# Mutating an antibody Fv against an Icd-like protein

The target is the host cell division inhibitor Icd-like protein from Alphaproteobacteria, possibly a single domain of it.

Target sequence (residues cited without a prefix): MSRIPVKPFLITKDEQGMFRLTVRVTRFNSQNYPLVTATLQDETFKTMAATRAFAREFFGAEPGQYATK

Starting Fv (heavy chain H:, light chain L:, each numbered sequentially): VH: EVKLEESGGGLVQPGGSMKLSCVASGFTFKEEWMNWVRQSPEKGLDWVAEIDGLSDAHVTHYAESVKGRFTISRDDSKNSVYLQMNNLRPEDTGIYYCTPGGGSFSYWGQGTLVTVSA VL: DVVMTQTPLSLPVSLGDQASISCRSSQSLVTRNGINLLHWFLQKPGQSPKLLIYKASNRASGVPERFSGSGSGTDFTLKISRVEAEDLGVYFCSQNRNHTYTFGGGTKLEIK

Co-folded model of the target and the binder:
Amino acid sequence: MSRIPVKPFLITKDEQGMFRLTVRVTRFNSQNYPLVTATLQDETFKTMAATRAFAREFFGAEPGQYATK
Amino acid sequence: EVKLEESGGGLVQPGGSMKLSCVASGFTFKEEWMNWVRQSPEKGLDWVAEIDGLSDAHVTHYAESVKGRFTISRDDSKNSVYLQMNNLRPEDTGIYYCTPGGGSFSYWGQGTLVTVSA
Amino acid sequence: DVVMTQTPLSLPVSLGDQASISCRSSQSLVTRNGINLLHWFLQKPGQSPKLLIYKASNRASGVPERFSGSGSGTDFTLKISRVEAEDLGVYFCSQNRNHTYTFGGGTKLEIK
Repeated sequence: MSRIPVKPFLITKDEQGMFRLTVRVTRFNSQNYPLVTATLQDETFKTMAATRAFAREFFGAEPGQYATK
Repeated sequence: EVKLEESGGGLVQPGGSMKLSCVASGFTFKEEWMNWVRQSPEKGLDWVAEIDGLSDAHVTHYAESVKGRFTISRDDSKNSVYLQMNNLRPEDTGIYYCTPGGGSFSYWGQGTLVTVSA
Repeated sequence: DVVMTQTPLSLPVSLGDQASISCRSSQSLVTRNGINLLHWFLQKPGQSPKLLIYKASNRASGVPERFSGSGSGTDFTLKISRVEAEDLGVYFCSQNRNHTYTFGGGTKLEIK
């Protein structure tokens, strides 16, 4: 089985309808078990596009690195 | 295999208009930010415009030197990106490349030459 | 706008030499999470540019190990440990901080 990290930039909608960004880092232990650290960013956004722009500017996000659930 | 094929360049007089096209294959086009970058002997490599993927809004960004004159657009059903160029100036002369990716510019086409001269 | 300054403009070498090319930015290119948004390209004669190094130090697919990138913030270096004939051409650095993309002026690597 290949080692497949989760996509590092999770974009979700909160209960107020605002978008949030969670930055995820995947590491693998010596047994190839995935270990994921997830950090919810404080900022909120009105649109998906604004959230992706923030991830790009502040975290170097690239196309294909986003997930929505 | 990634392929990018630019077209639509040619000779045009100052003040004229031209539309460039780029057809892409070998990657998931709708997920990629697409860019136009131009090259001339006088200015070297010079970024022109970008259009976002995976968005109904398709957010665009432009170099200051082309704002108000150039429009980038895309058609995901045809794997194509376009550059409408209006009110062209001699300074817009160069080879125009289309390239995917949000700044790393992973792949480049062969380019299409635009010459703006009286 | 972020100004990118490359030195030298021309770098004559003998085959097998080490080559070193510098790129300096007018503003820091490091992101909140420590990533440097600085990339290196090679344009061989008669060809389009090709990505060599992305995010300061990561080799693109198929790029030989003799190419290495280093630096952080405003000062960056591309090194070629043993120059081969196929390495000749013009090297460019670029930055993509803040949705404004700028390129260095280029460094021509040539055989003396």

All structures and binding effects here come from computation, not measurement.

## 1. H:G53Y and L:L37S

Consider H:G53Y with L:L37S: relative to the starting design, predicted affinity is lowered. H:Gly53 in CDR-H2 grazes Arg52, while L:Leu37 in CDR-L1 grazes Arg56 and Gly60. The mutant cannot be placed reliably, so crowding by the tyrosine is only one possible cause. The starting Fv remains the working design.

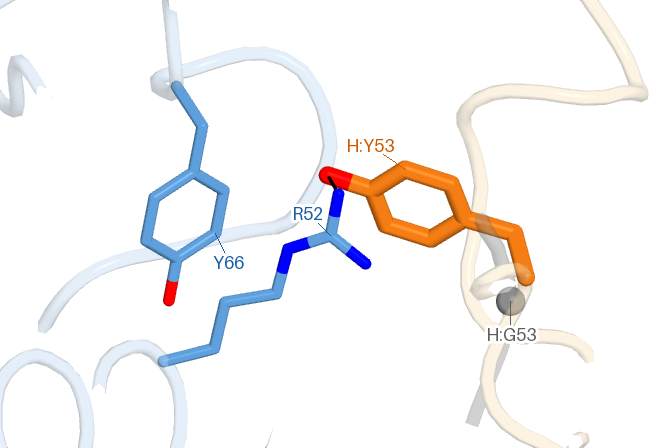
H:G53Y near Arg52 and Tyr66, with the old side chain gray, the new one orange and target residues blue. These views use one predicted model apiece and draw its polar contacts as dashes; the description keeps to bonds found in a majority of the models.

## 2. H:S55L, H:G102P and L:N33L

Computed for H:S55L, H:G102P and L:N33L: tighter binding. L:Leu33 gives up the asparagine's hydrogen bond to the Phe59 backbone and lies against Val23 and Phe59, a nonpolar patch suited to leucine. In CDR-H3, H:Pro102 rests on Glu62 and Pro63, where glycine made only slight contact. H:Leu55 finds no steady partner.

The pose shifts: L:Thr31 reaches Phe59 and L:Arg97 bonds to the Glu57 backbone, while H:Glu32 leaves Pro63 and L:Lys55 loses its bond to Gly60. Better packing may explain the gain, though no mutation is isolated. All three enter the working design.

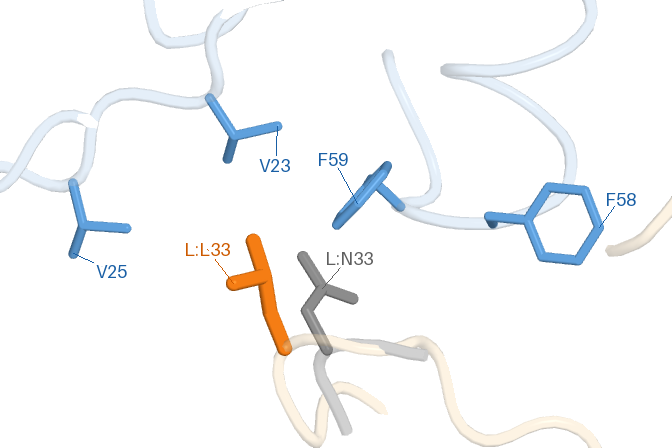
L:N33L with Val23, Val25, Phe58 and Phe59.

## 3. H:W33I and L:Y101W

Within the binder, H:W33I and L:Y101W decrease predicted affinity. H:Trp33 in CDR-H1 spans Arg56, Glu62 and Pro63, but the smaller isoleucine misses Glu62. In CDR-L3, L:Trp101 loses the tyrosine's hydrogen bond to Arg56. The pose moves, pulling H:Pro102 off Glu62 and Pro63, and new hydrogen bonds from H:Ser104 and L:Lys55 apparently do not compensate. Neither mutation is kept.

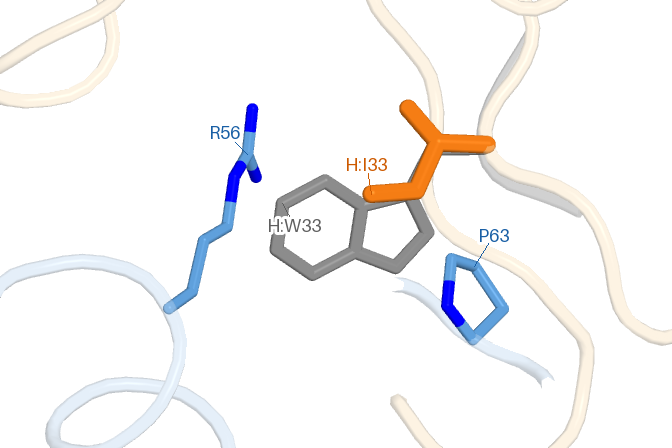
H:W33I with Arg56 and Pro63, the old binder laid onto the new pose.

## 4. H:E31H and H:A57G

With H:E31H and H:A57G, predicted affinity improves. H:His31 skims Pro63 just as the glutamate did, and H:Gly57 comes into faint contact with Ala49. These marginal contacts do not explain the gain. Both mutations join the working design.

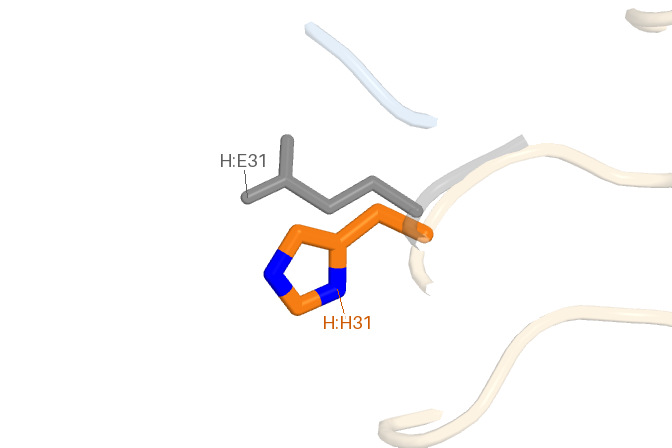
H:E31H, the old binder laid onto the new pose, with no target residue close enough to draw.

## 5. L:R32F and L:K55N

The predicted effect of L:R32F and L:K55N on binding is strongly negative. L:Arg32 lies along Phe58 and Phe59 and shares a backbone hydrogen bond with Phe58. L:Lys55 in CDR-L2 forms a salt bridge with Glu62, which neutral asparagine cannot reproduce. No trustworthy pose emerges to separate the two effects, and both mutations are dropped.

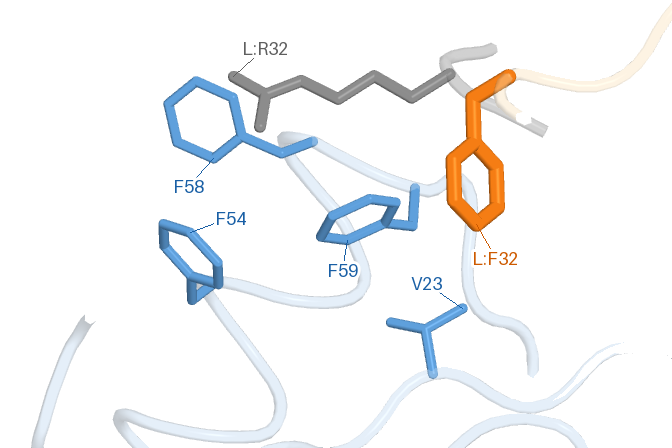
L:R32F with Val23, Phe54, Phe58 and Phe59.

## 6. L:R32T and L:N98F

Consider L:R32T with L:N98F: relative to the working design, predicted affinity falls sharply. L:Thr32 still bonds to the Phe58 backbone and touches Phe59, but no longer packs against Phe58, suggesting that side-chain length matters. L:Phe98 loses the asparagine's slight contact with Arg56, and H:Trp33 leaves Ala61. The working design stands.

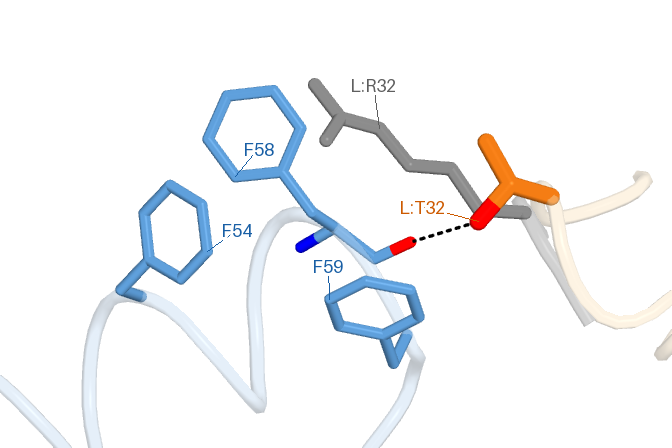
L:R32T with Phe54, Phe58 and Phe59.

## 7. H:E32Y and H:L55S

Computed for H:E32Y and H:L55S: much weaker binding. In the working design, H:Glu32 rests against Pro63 and H:Leu55 against Arg52. Returning to serine removes nonpolar surface, while tyrosine adds bulk in CDR-H1. Either could hurt, but the mutant's placement is too uncertain to tell. Both are discarded.

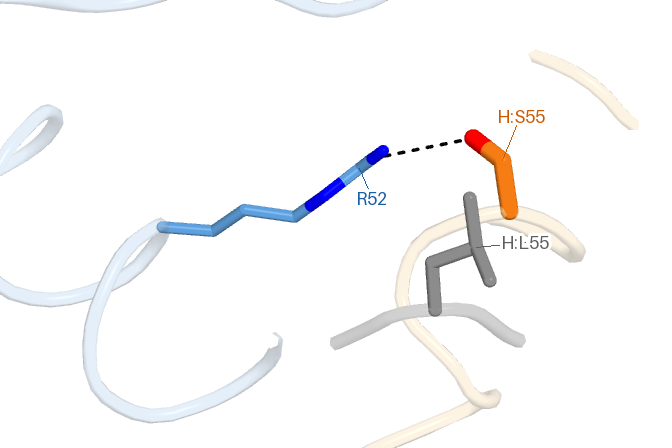
H:L55S beside Arg52.

## 8. H:H31Y and H:L55M

H:H31Y and H:L55M together decrease predicted affinity. H:Tyr31 stays at the fringe of Pro63, and H:Met55 meets Arg52 as leucine did. The only loss is between H:Trp33 and Ala61, so the contacts explain little. Neither mutation carries forward.

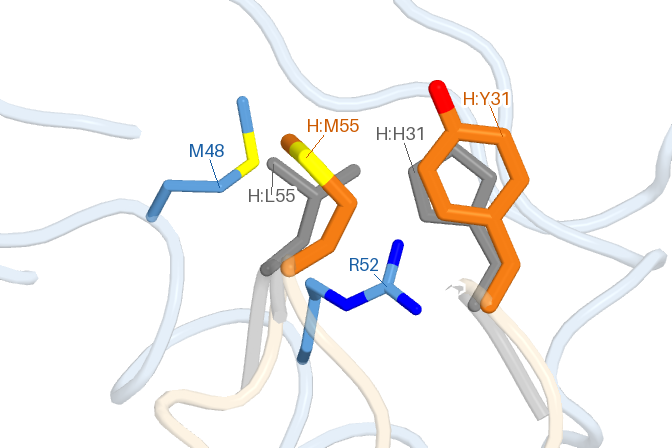
H:L55M and H:H31Y, with Met48 and Arg52.

## 9. L:T31V and L:Y101T

With L:T31V and L:Y101T, predicted affinity improves. Valine replaces threonine's hydroxyl with a methyl, and L:Val31 contacts Phe58 as well as Phe59, a plausible match for these aromatic rings. L:Thr101 gives up the hydrogen bond to Arg56, so that bond appears dispensable.

Elsewhere, H:Trp33 gains Tyr66, H:Ser104 bonds to Glu62 and L:Lys55 to the Gly60 backbone. L:Leu33 leaves Phe9 and Val23, and L:Arg97 loses Glu57. The gain belongs to the pair, and both enter the working design.

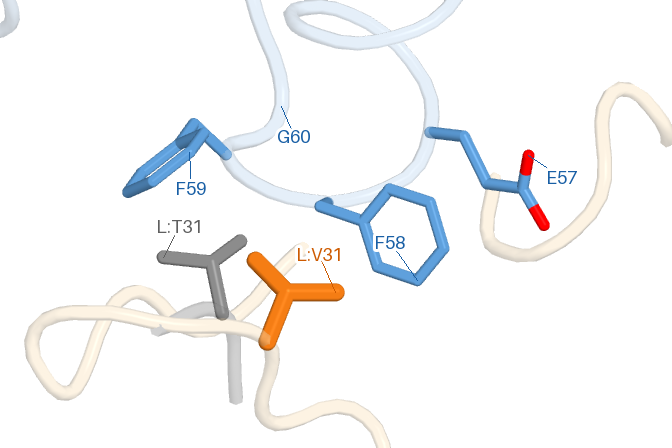
L:T31V with Glu57, Phe58, Phe59 and Gly60.

## 10. H:D52G, L:L33P and L:L37Y

The modelled effect of H:D52G, L:L33P and L:L37Y on binding is strongly negative. H:Asp52 and L:Leu37 only brush Arg56 and Gly60, respectively, whereas L:Leu33 sits against Phe59. Proline could distort CDR-L1 and tyrosine could crowd it, but without a dependable pose this is conjecture. None is kept.

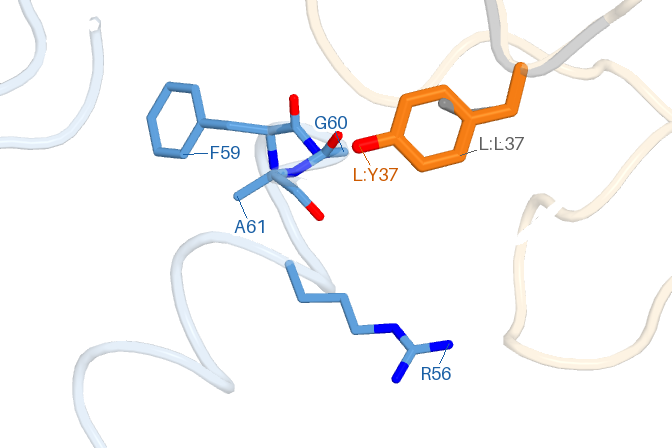
L:L37Y with Arg56, Phe59, Gly60 and Ala61, the variant laid onto the earlier design's pose.

## 11. H:D56G and H:P102Y

Consider H:D56G with H:P102Y: predicted affinity is greatly lowered. Glycine removes the H:Asp56 salt bridge to Arg52, although H:Asp52 takes up that partner. H:Tyr102 trades proline's contact with Glu62 for packing and a hydrogen bond at Arg56. H:Trp33 loses Ala61, Glu62 and Tyr66, which may outweigh new polar links from L:Arg32 to Gln41 and Glu43. The working design is unchanged.

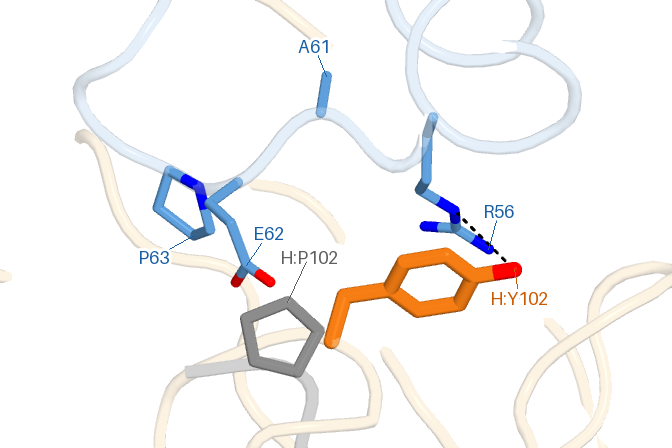
H:P102Y with Arg56, Ala61, Glu62 and Pro63.

## 12. H:E50Y and L:L33F

Computed for H:E50Y and L:L33F: far weaker binding. Tyrosine removes the charge that pairs H:Glu50 with Arg56, and phenylalanine enlarges the side chain facing Phe59. The lost salt bridge is a plausible cause, but the model settles on no reliable arrangement. Both mutations are set aside.

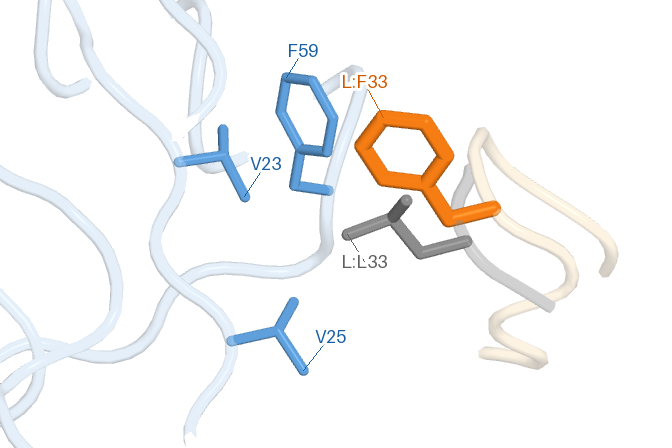
L:L33F with Val23, Val25 and Phe59.

## 13. H:W33Y, L:I35L and L:L37G

H:W33Y, L:I35L and L:L37G greatly decrease predicted affinity. H:Tyr33 keeps Arg56 and Pro63 but loses Ala61, Glu62 and Tyr66, suggesting that a single ring cannot cover what tryptophan does. L:Leu35 remains marginal at Phe59, L:Gly37 loses touch with Gly60, and L:Lys55 packs less against Glu62. New salt bridges from H:Asp52 to Arg56 and L:Arg32 to Glu43 do not rescue the design, which is dropped.

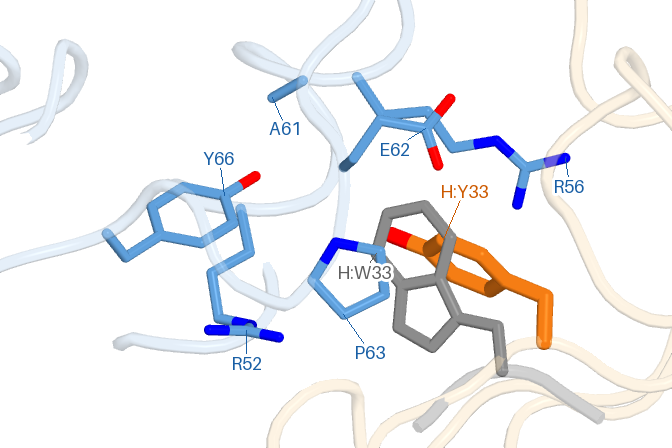
H:W33Y with Arg52, Arg56, Ala61, Glu62, Pro63 and Tyr66.

## 14. H:E32D, H:E50P and H:S104A

With H:E32D, H:E50P and H:S104A, predicted affinity worsens greatly. Each removes an interaction: the shorter H:Asp32 hardly reaches Pro63, H:Pro50 cannot pair with Arg56, and H:Ala104 lacks the hydroxyl that bonded to Glu62. H:Trp33 also leaves Tyr66. The salt bridges gained in design 13 reappear, again seemingly without making up the loss. None of the mutations is retained.

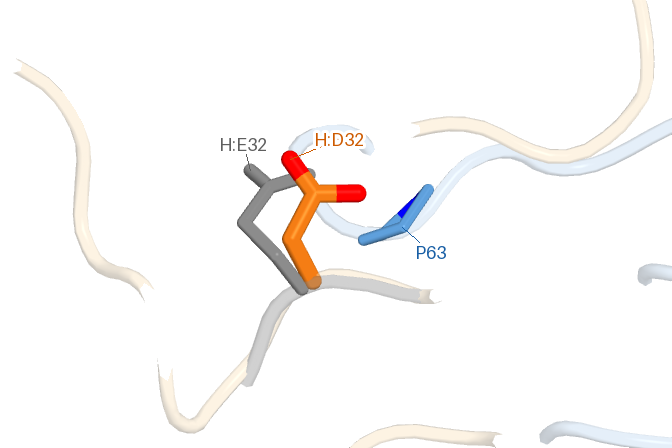
H:E32D beside Pro63.

## 15. H:P102S, L:V31I and L:I35N

The predicted effect of H:P102S, L:V31I and L:I35N on binding is negative. H:Ser102 bonds to Arg56 instead of resting on Glu62, and L:Lys55 loses its packing and salt bridge with Glu62. L:Ile31 keeps Phe59 but not Phe58, while L:Asn35 stays peripheral. A looser hold on Glu62 may contribute, as in design 11. The working design stays.

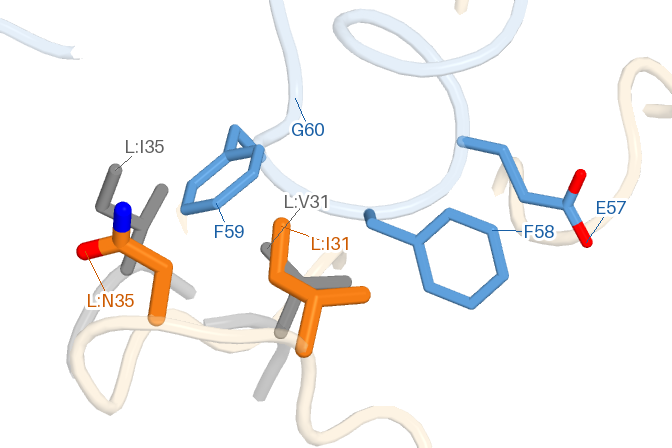
L:V31I and L:I35N with Glu57, Phe58, Phe59 and Gly60.

## 16. L:V31K and L:R32M

Consider L:V31K with L:R32M: predicted affinity is lowered. Both long side chains keep Phe58 and Phe59, L:Met32 preserves the backbone bond to Phe58, and L:Lys31 adds a hydrogen bond to the Glu57 backbone. Only the H:Glu32 contact with Pro63 disappears, so the contacts leave the decline largely unexplained. Neither mutation is adopted.

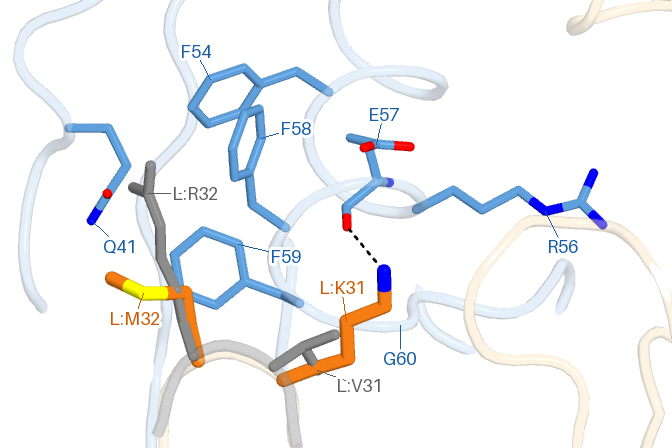
L:V31K and L:R32M with nearby target residues including Glu57, Phe58 and Phe59.

## 17. H:D52Y, H:L55V and L:I35K

Computed for H:D52Y, H:L55V and L:I35K: much weaker binding. Tyrosine replaces an acid near Arg56, valine shortens the side chain that meets Arg52, and lysine puts a charge near Phe59. Each is a conceivable mismatch, but no credible pose is available to distinguish them. All three are discarded.

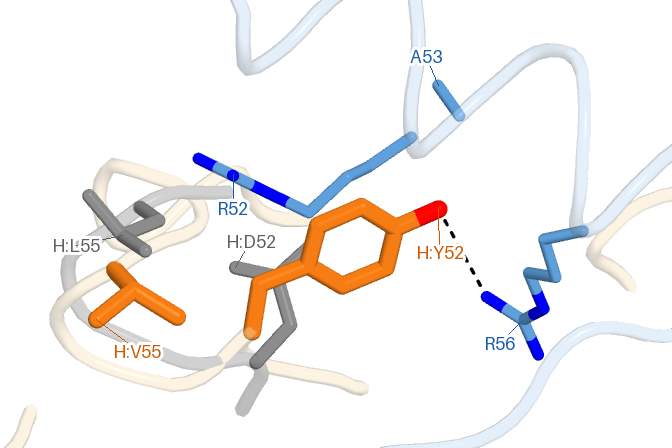
H:L55V and H:D52Y with Arg52, Ala53 and Arg56.

## What the target wants from a binder

Design 9 is the best overall, predicted to bind far better than the start, with a moderately confident interface. It carries H:E31H, H:S55L, H:A57G, H:G102P, L:T31V, L:N33L and L:Y101T.

Final sequence: VH: EVKLEESGGGLVQPGGSMKLSCVASGFTFKHEWMNWVRQSPEKGLDWVAEIDGLLDGHVTHYAESVKGRFTISRDDSKNSVYLQMNNLRPEDTGIYYCTPGPGSFSYWGQGTLVTVSA VL: DVVMTQTPLSLPVSLGDQASISCRSSQSLVVRLGINLLHWFLQKPGQSPKLLIYKASNRASGVPERFSGSGSGTDFTLKISRVEAEDLGVYFCSQNRNHTTTFGGGTKLEIK

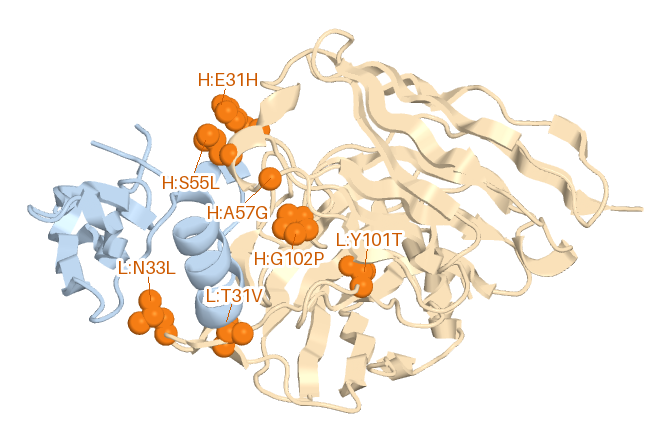
The final complex, with the target pale blue, the binder pale orange and side chains that differ from the start as orange spheres.

Because mutations were always combined, preferences at single positions are inferences. At Phe58 and Phe59, the predictions favor modest aliphatic side chains, L:Val31 and L:Leu33, around L:Arg32 with its long side chain and backbone hydrogen bond. Across Arg56, Ala61, Glu62, Pro63 and Tyr66 they favor the broad ring of H:Trp33, with H:Glu32 also meeting Pro63.

They favor complementary charge too: H:Glu50 for Arg56, H:Asp56 beside H:Leu55 for Arg52, and L:Lys55 for Glu62, supported by compact H:Pro102 and the hydroxyl of H:Ser104.

They disfavor shrinking H:Trp33, replacing L:Arg32 or removing those charges. Every design that adds a tyrosine, phenylalanine or tryptophan is predicted to bind worse, and extra polar contacts are no dependable substitute for packing lost around Phe58 and Glu62.